The target was protein RibT.

Target sequence: MLIRYKKSYEKIAMGLLSFVPSEKEIKVLLQTIRKYEEDEKWQLFLWKNGDDIIGVVGIHFKNDHEAEIEHISVNPSYRAQGVGRAIILALGTALGEDVRVVPSAAIKSYFENCFREEEKETKD

Starting minibinder sequence: EPSFFEILEEFGGNPEELEKLIEELMKEMERGAENNPSKAIYYFYLLERLFEEYLKLEEEEEQ

This is the structural model for those sequences.
């Protein structure tokens, strides 16, 4: 389930973001989370599985109709279970049909890998 | 593995030493996650507690 970031989730969001290669320094990580807190064009969401928060996705609105994924991470214990794909799909639903979700350059490979399976499955 | 209280006692509120520890744990958490998911869960919990302490020290310095 996709939920919006709140200050009460700061520490777990920082932990999940720390898996993103650009976020390996704590001062950079703090700058990132403050940006999501302070700039309306930057929005952060968490993925809740039961009582556990196991994923994070951050977007940057390029304009009113395009949101670029800048950060995405899944708790390593839950990887390879389709969680990343589920997060991206849920994000698209939450933002609505008039907002296009696209990957940033840093996320492009991850994004494409999440949807490679759909191309193969549609043959059935 | 060191407990949260042992780590806090050792660092004595020094934000620069705590920052270095946090960054080393971030590296270890990523490596541990690939090899041992149970250890990654422990590191994730520990890191969350250390972030809390770090944020508290940063707030005190700003005031």
């Amino acid at each position: 389930m996709l939920i919006r970031y709140k200050k009460s989730y700061e520490k777990i969001a920082m932990g999940l973001l720390s898996f993103v290669p650009s976020e390996k320094e704590i001062k950079v990580l703090l700058q990132t989370i403050r940006k999501y807190e302070e700039d309306e064009k930057w929005q952060l969401f968490l993925w809740k599985n039961g009582d556990d928060i196991i994923g994070v996705v951050g977007i940057h609105f390029k304009n009113d109709h395009e949101a670029e994924i800048e950060h995405i991470s899944v708790n390593p214990s839950y990887r390879a279970q389709g969680v990343g794909r589920a997060i991206i799909l849920a994000l698209g639903t939450a933002l609505g049909e008039d907002v296009r979700v696209v990957p940033s350059a840093a996320i492009k490979s991850y994004f494409e890998n999440c949807f490679r399976e759909e191309e193969k499955e549609t043959k059935d | 593995e060191p407990s949260f209280f042992e780590i806090l006692e050792e660092f004595g509120g020094n934000p620069e030493e705590l920052e270095k520890l946090i960054e080393e744990l971030m590296k270890e958490m990523e490596r541990g996650a690939e090899n041992n998911p149970s250890k990654a869960i422990y590191y994730f919990y520990l890191l969350e507690r250390l972030f809390e302490e770090y944020l508290k020290l940063e707030e005190e310095e700003e005031q």

All structures were modeled, and every effect on binding was computed from them rather than measured.

The first variant, M26R/E48V, replaced binder Met26, which lay against target Ser18, Lys24 and Ile26, and binder Glu48, which touched target Lys11. The model suggested higher affinity than before, and this variant became the template. Arg26 hydrogen-bonded to the target Ser18 backbone and touched Phe19, Val48 met target Lys11 and Ile12, and binder Glu30 gained a salt bridge with target Arg79. Either the new hydrogen bond or the added nonpolar contact may have helped.

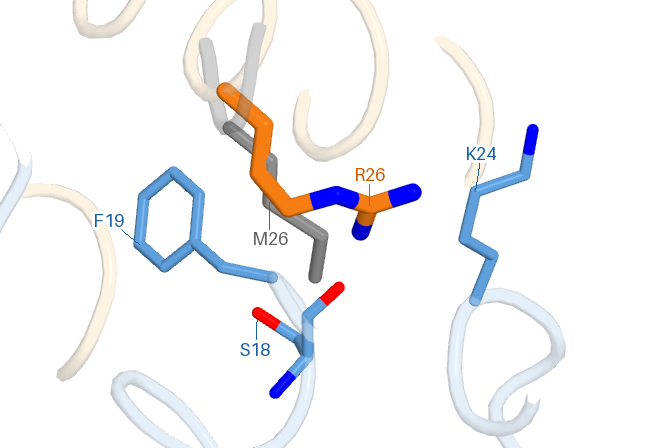
M26R near target Ser18, Phe19 and Lys24, with the old side chain gray, the new one orange and target residues blue. The close-ups each come from a single predicted structure, whose polar contacts are dashed; the discussion ignores those that don't recur across predictions.

L25I/A40G changed binder Leu25, which had no persistent target contact, and Ala40, which rested on target Ser77. The variant appeared about as potent a binder in the model as the template, which was kept. Gly40 only grazed Ser77, and the Arg26 hydrogen bond and Glu30 salt bridge disappeared, suggesting that neither was essential.

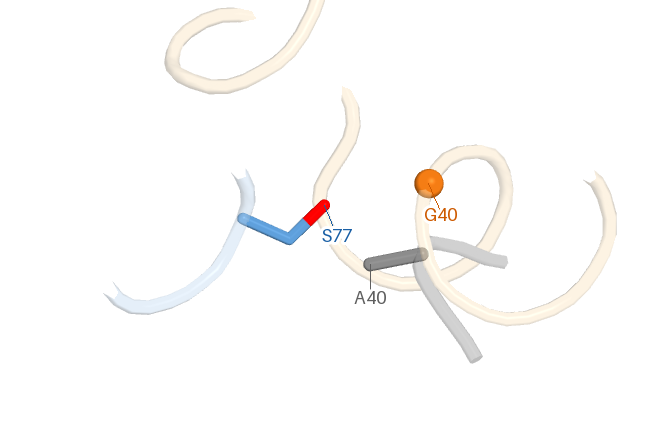
A40G beside target Ser77.

I22E replaced a binder isoleucine in marginal contact with target Ile26. In the computational screen, it was predicted to weaken binding greatly and was discarded. No reliable binding mode emerged. The small original contact did not explain this, although a charge here might disturb the binder's own hydrophobic packing.

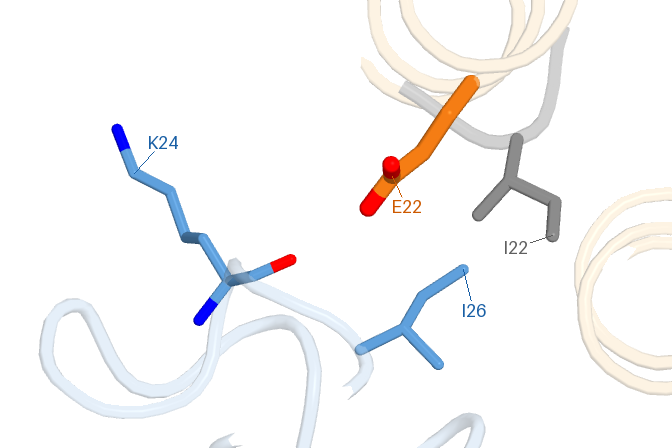
I22E near target Lys24 and Ile26.

E34K reversed the charge of a binder residue that brushed target Ser77. The model left affinity about where it was, and the template stood. Lys34 made no lasting contact, consistent with an exposed peripheral position.

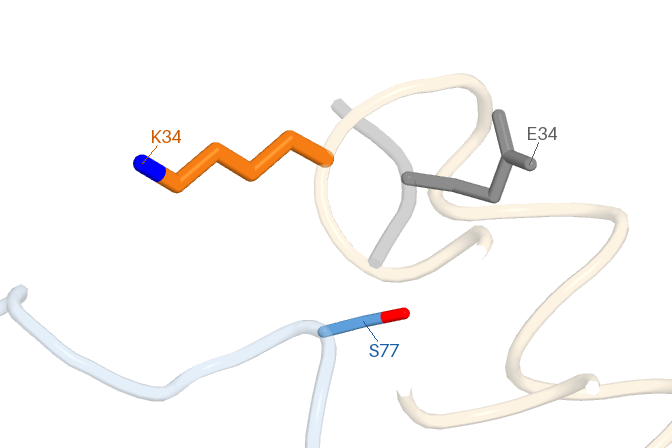
E34K beside target Ser77.

R26H replaced the binder arginine that touched target Ser18 and Phe19 and hydrogen-bonded to the Ser18 backbone. It was predicted to make the binder more potent and was carried forward. His26 kept both neighbors and hydrogen-bonded to Ser18, while binder Leu18 and Glu19 gained contacts around target Ile26. A compact, largely neutral ring may suit this site near target Lys24 better than a long cation.

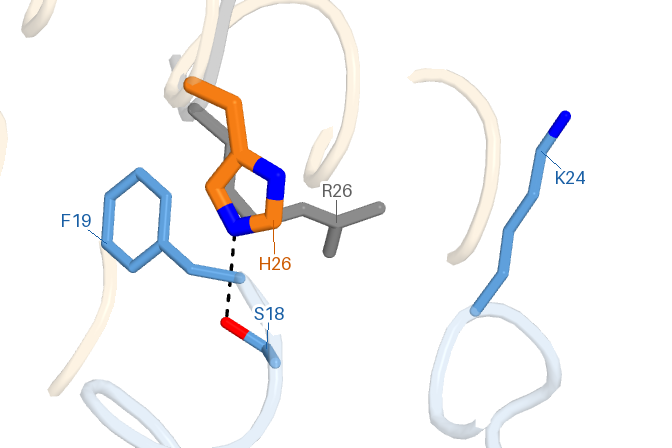
R26H with target Ser18, Phe19 and Lys24.

F44I/F51L removed two aromatic rings from the binder's third helix. Phe44 had covered target Ile12, Gly15 and Leu16, and Phe51 had met target Met14, Gly15, Ser18, Ile26 and Leu29. Binding was predicted to weaken sharply, and the variant was rejected. The complex could not be modeled with confidence. Smaller aliphatic side chains probably underfilled this hydrophobic surface, though the two effects were not separated.

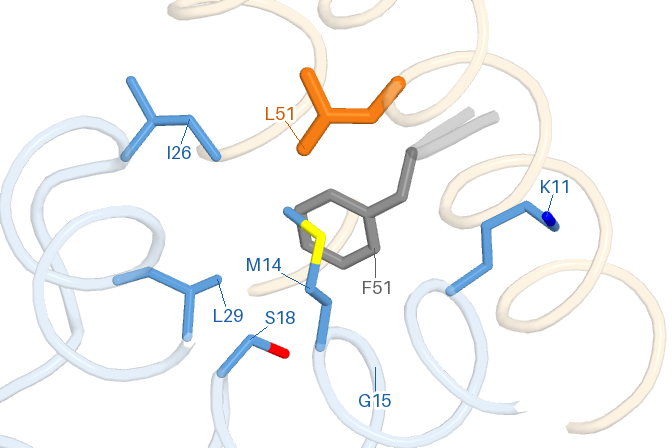
F51L overlaid on the earlier pose, among target Lys11, Met14, Gly15, Ser18, Ile26 and Leu29.

L18R/E58Q changed binder Leu18, which lay against target Ile26, and Glu58, which had no stable contact. Modeled affinity stayed about the same, so neither was adopted. Arg18 lost the contact, Gln58 grazed target Leu30, and binder Glu52 formed a salt bridge with target Lys11. The Leu18 contact seemed dispensable or readily offset.

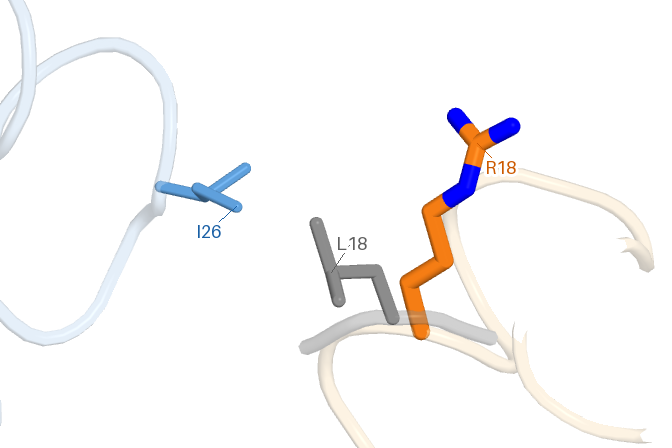
L18R near target Ile26.

P37K/E58L replaced binder Pro37, in faint contact with target Ser77, and again Glu58. The model suggested a more potent binder, which became the template. Lys37 settled against Ser77, and Leu58 lightly touched target Leu30. Either the longer reach of lysine or a nonpolar neighbor for Leu30 could account for the gain.

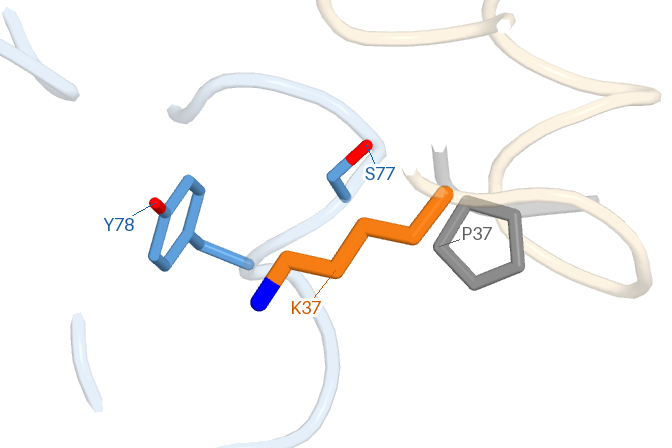
P37K beside target Ser77 and Tyr78.

M29F/F44H altered binder Met29, which contacted target Phe19 and Pro76, and Phe44, which covered target Ile12, Gly15 and Leu16. The screen predicted much weaker binding, and the pair was dropped. No dependable pose was found. Histidine may have been too polar for that patch, or phenylalanine too bulky to replace the flexible methionine.

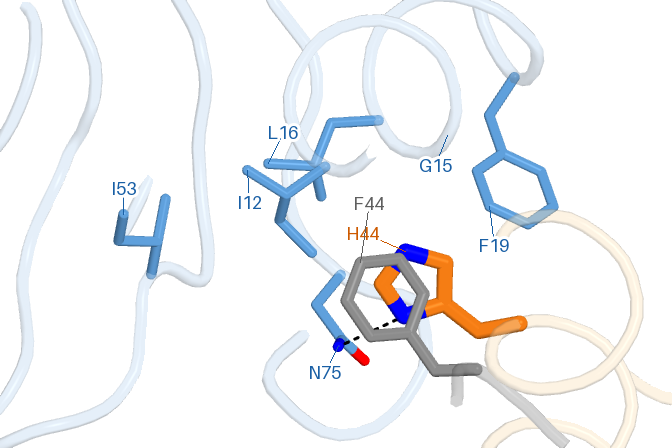
F44H among target Ile12, Gly15, Leu16, Phe19, Ile53 and Asn75.

E10R reversed a charge in the binder's first helix, at a position without regular target contact. The model indicated higher affinity, and the mutation joined the template. Arg10 also stayed clear of the target, although binder Glu52 gained a salt bridge with target Lys11. Any benefit was presumably indirect.

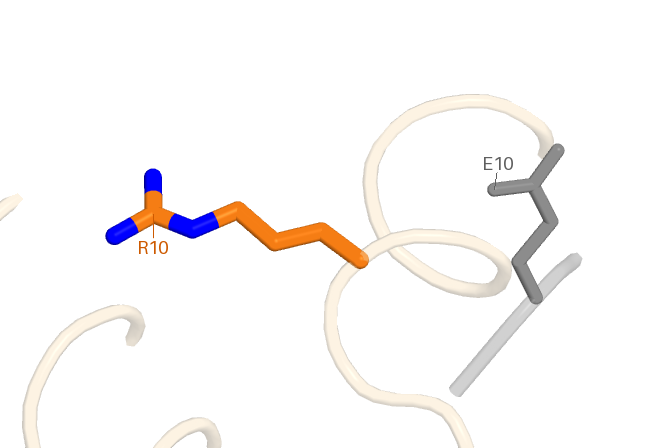
E10R, with no target residue close enough to be drawn.

H26R/L57F replaced binder His26, the hydrogen-bond partner of target Ser18, and Leu57, which lay outside the interface. The variant was predicted to bind less potently and was not retained. Phe57 made no steady contact. Arg26 bonded to the Ser18 backbone but brought its positive charge near target Lys24, a possible source of repulsion.

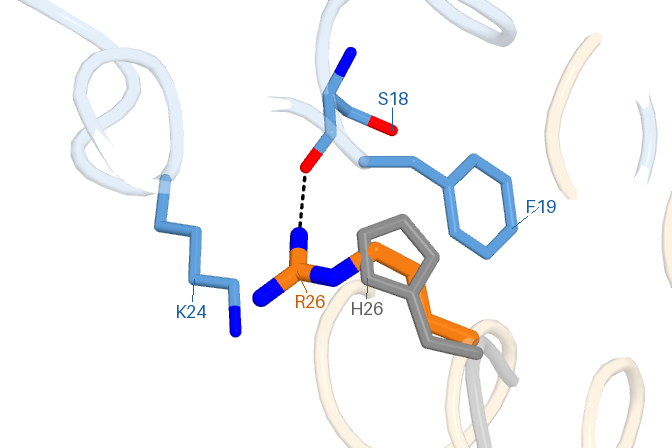
H26R near target Ser18, Phe19 and Lys24.

L18V/L55E changed two binder leucines, Leu18 against target Ile26 and Leu55 against target Glu10, Lys11 and Met14. Binding was predicted to weaken substantially, and the template was kept. Val18 scarcely reached Ile26. Glu55 paired with Lys11 but lost Met14 and approached the like charge of target Glu10, while binder Glu52 lost its salt bridge. Because Leu18 had been replaced earlier without evident cost, Glu55 was the likelier cause.

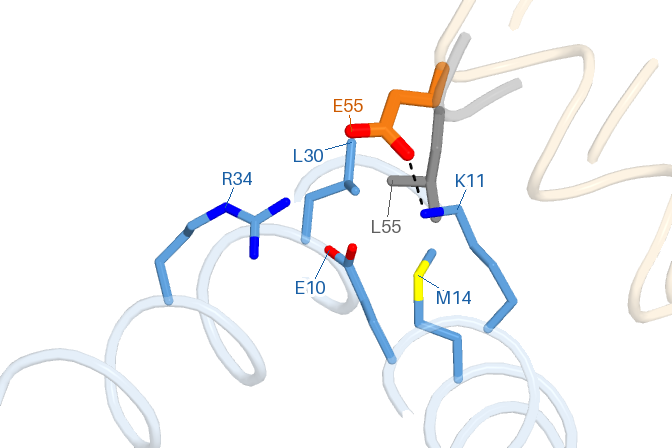
L55E among target Glu10, Lys11, Met14, Leu30 and Arg34.

E17R/I41R placed arginines at two binder positions that had no consistent target contact. The model suggested higher affinity, and the variant became the template. Arg17 remained outside the interface, whereas Arg41 hydrogen-bonded to target Ser77 and lay against Tyr78. Binder Lys37 also gained a hydrogen bond to the Ser77 backbone. Long hydrogen-bond donors appeared to suit this target loop, although a contribution from Arg17 was not excluded.

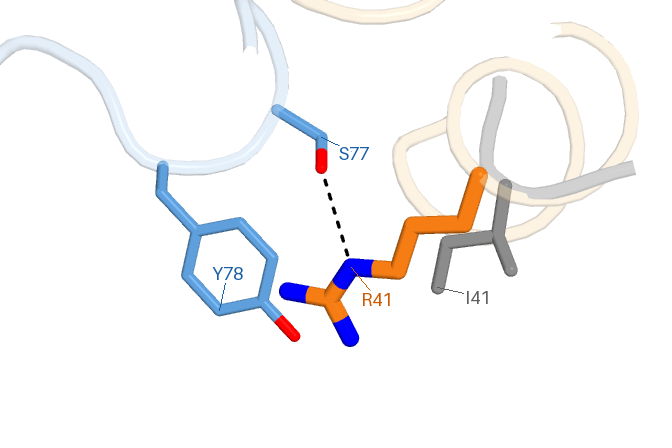
I41R beside target Ser77 and Tyr78.

H26R alone replaced the binder histidine that contacted target Ser18 and Phe19. It reduced predicted potency and was set aside. Arg26 again bonded to the Ser18 backbone with its charge near target Lys24. This isolated a preference for histidine, possibly reflecting its closer fit to Ser18 and lack of a full charge.

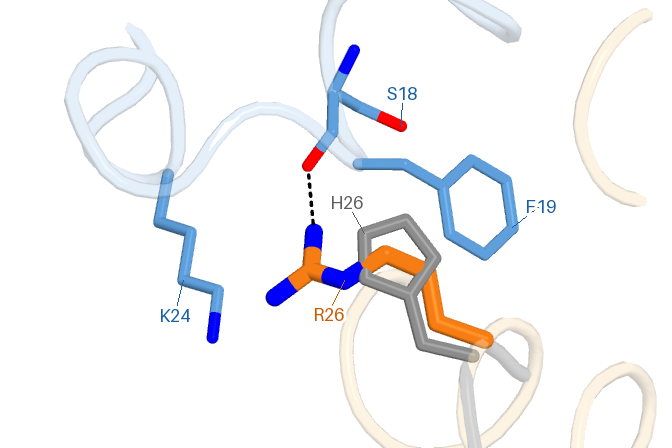
H26R with target Ser18, Phe19 and Lys24.

H26R/A40G combined the same replacement of His26 with a change at binder Ala40, by then only just touching target Ser77. The screen predicted far weaker binding, and the template stood. Arg26 bonded to the backbones of target Ser18 and Lys24, but binder Lys37 and Arg41 lost their hydrogen bonds to Ser77. The loss exceeded that from H26R alone. Glycine may have loosened the start of the third helix, which could matter more now than in the earlier A40G variant, when those bonds were absent.

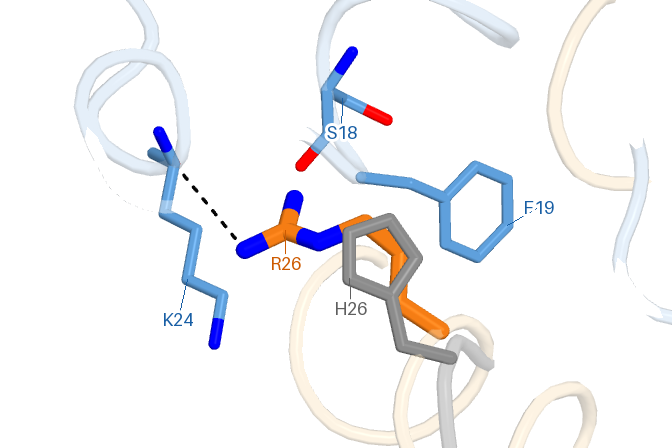
H26R, from the H26R/A40G variant, near target Ser18, Phe19 and Lys24.

H26R/G32A again removed His26 from target Ser18 and Phe19, and changed binder Gly32, which was not at the interface. Modeled affinity was lower than before, and the variant was discarded. Ala32 made no lasting contact. Arg26 bonded to the target Ser18 and Lys24 backbones, while binder Leu18 and Glu19 lost contacts around target Ile26. Alanine apparently did not offset the cost of arginine.

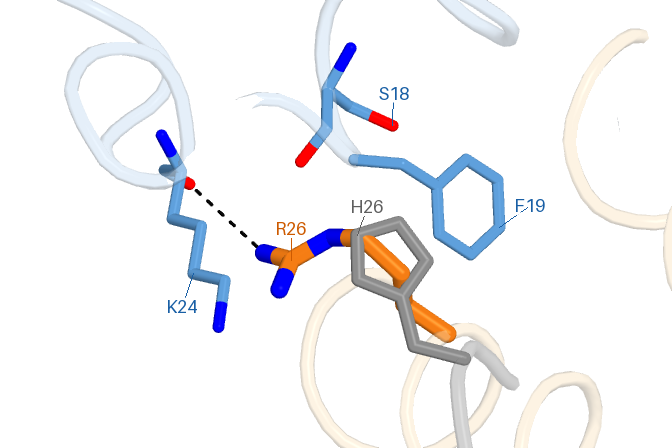
H26R, from the H26R/G32A variant, near target Ser18, Phe19 and Lys24.

K39R exchanged one cation for another at a binder position with no sustained target contact. The variant appeared equally potent in the model and was not adopted. Arg39 likewise did not engage the target, which probably explained the result.

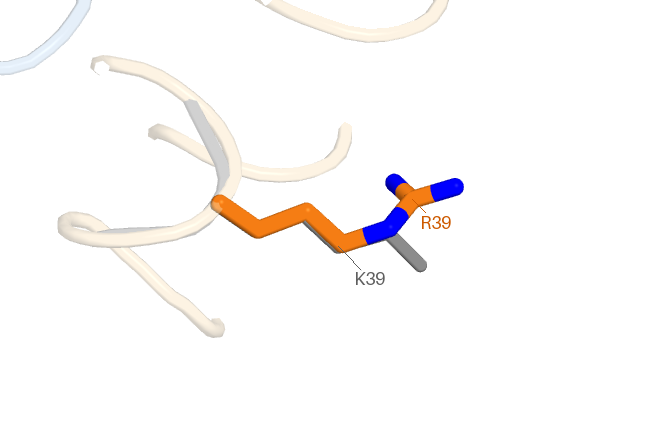
K39R, with no target residue near enough to be shown.

S3T changed a binder loop residue outside the interface. It was predicted to leave binding essentially unchanged, and the template was kept. Thr3 made no steady contact either, so its extra methyl group presumably had little to act on.

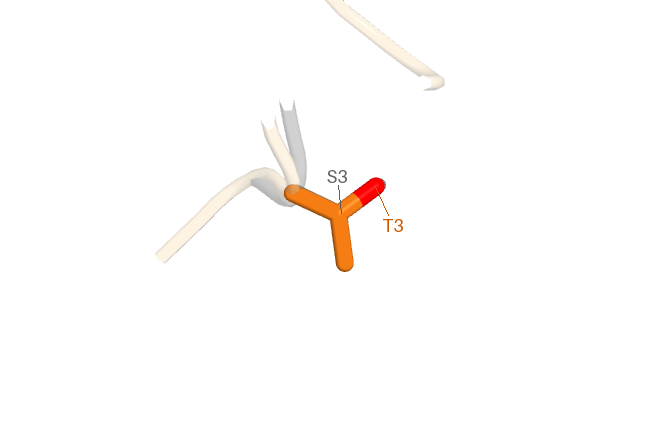
S3T, with no target residue within drawing range.

The best design was the template established by E17R/I41R, which carried E10R/E17R/M26H/P37K/I41R/E48V/E58L relative to the start. It had a confidently modeled interface and was predicted to bind far better than the starting design.

Final sequence: EPSFFEILERFGGNPERLEKLIEELHKEMERGAENNKSKARYYFYLLVRLFEEYLKLLEEEEQ

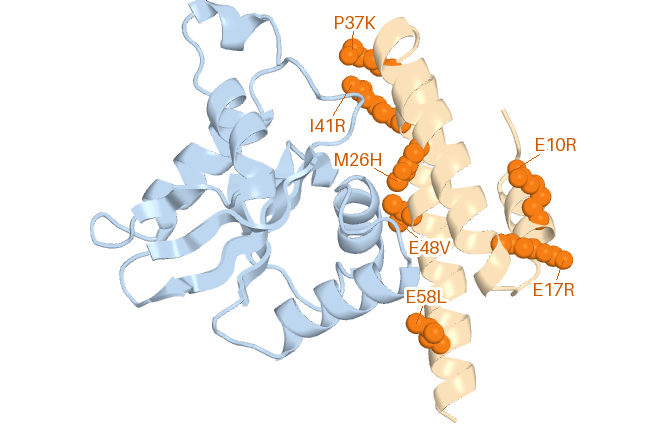
The final complex, with the target pale blue, the binder pale orange and side chains that differ from the start as orange spheres.

Overall, the predictions favored a hydrophobic face on the binder's third helix. Phe44 and Phe51 covered the target surface around Met14, Gly15, Leu16 and Ile26, supported by binder Leu47, Val48, Tyr54 and Leu55, with Glu52 pairing with target Lys11. On the second helix, they favored histidine at position 26 to hydrogen-bond with target Ser18, alongside Met29 against target Phe19 and Pro76. Long hydrogen-bond donors at binder positions 37 and 41 appeared to suit the target's Ser77–Tyr78 loop.

The predictions disfavored glutamate at binder position 22, arginine in place of His26, and glycine at position 40 in a design that already bonded to that loop. Variants that shrank both phenylalanines, combined a polar residue at 44 with a bulkier one at 29, or put an acid at 55 near target Glu10 also fared poorly, although those mutations were tested only in pairs.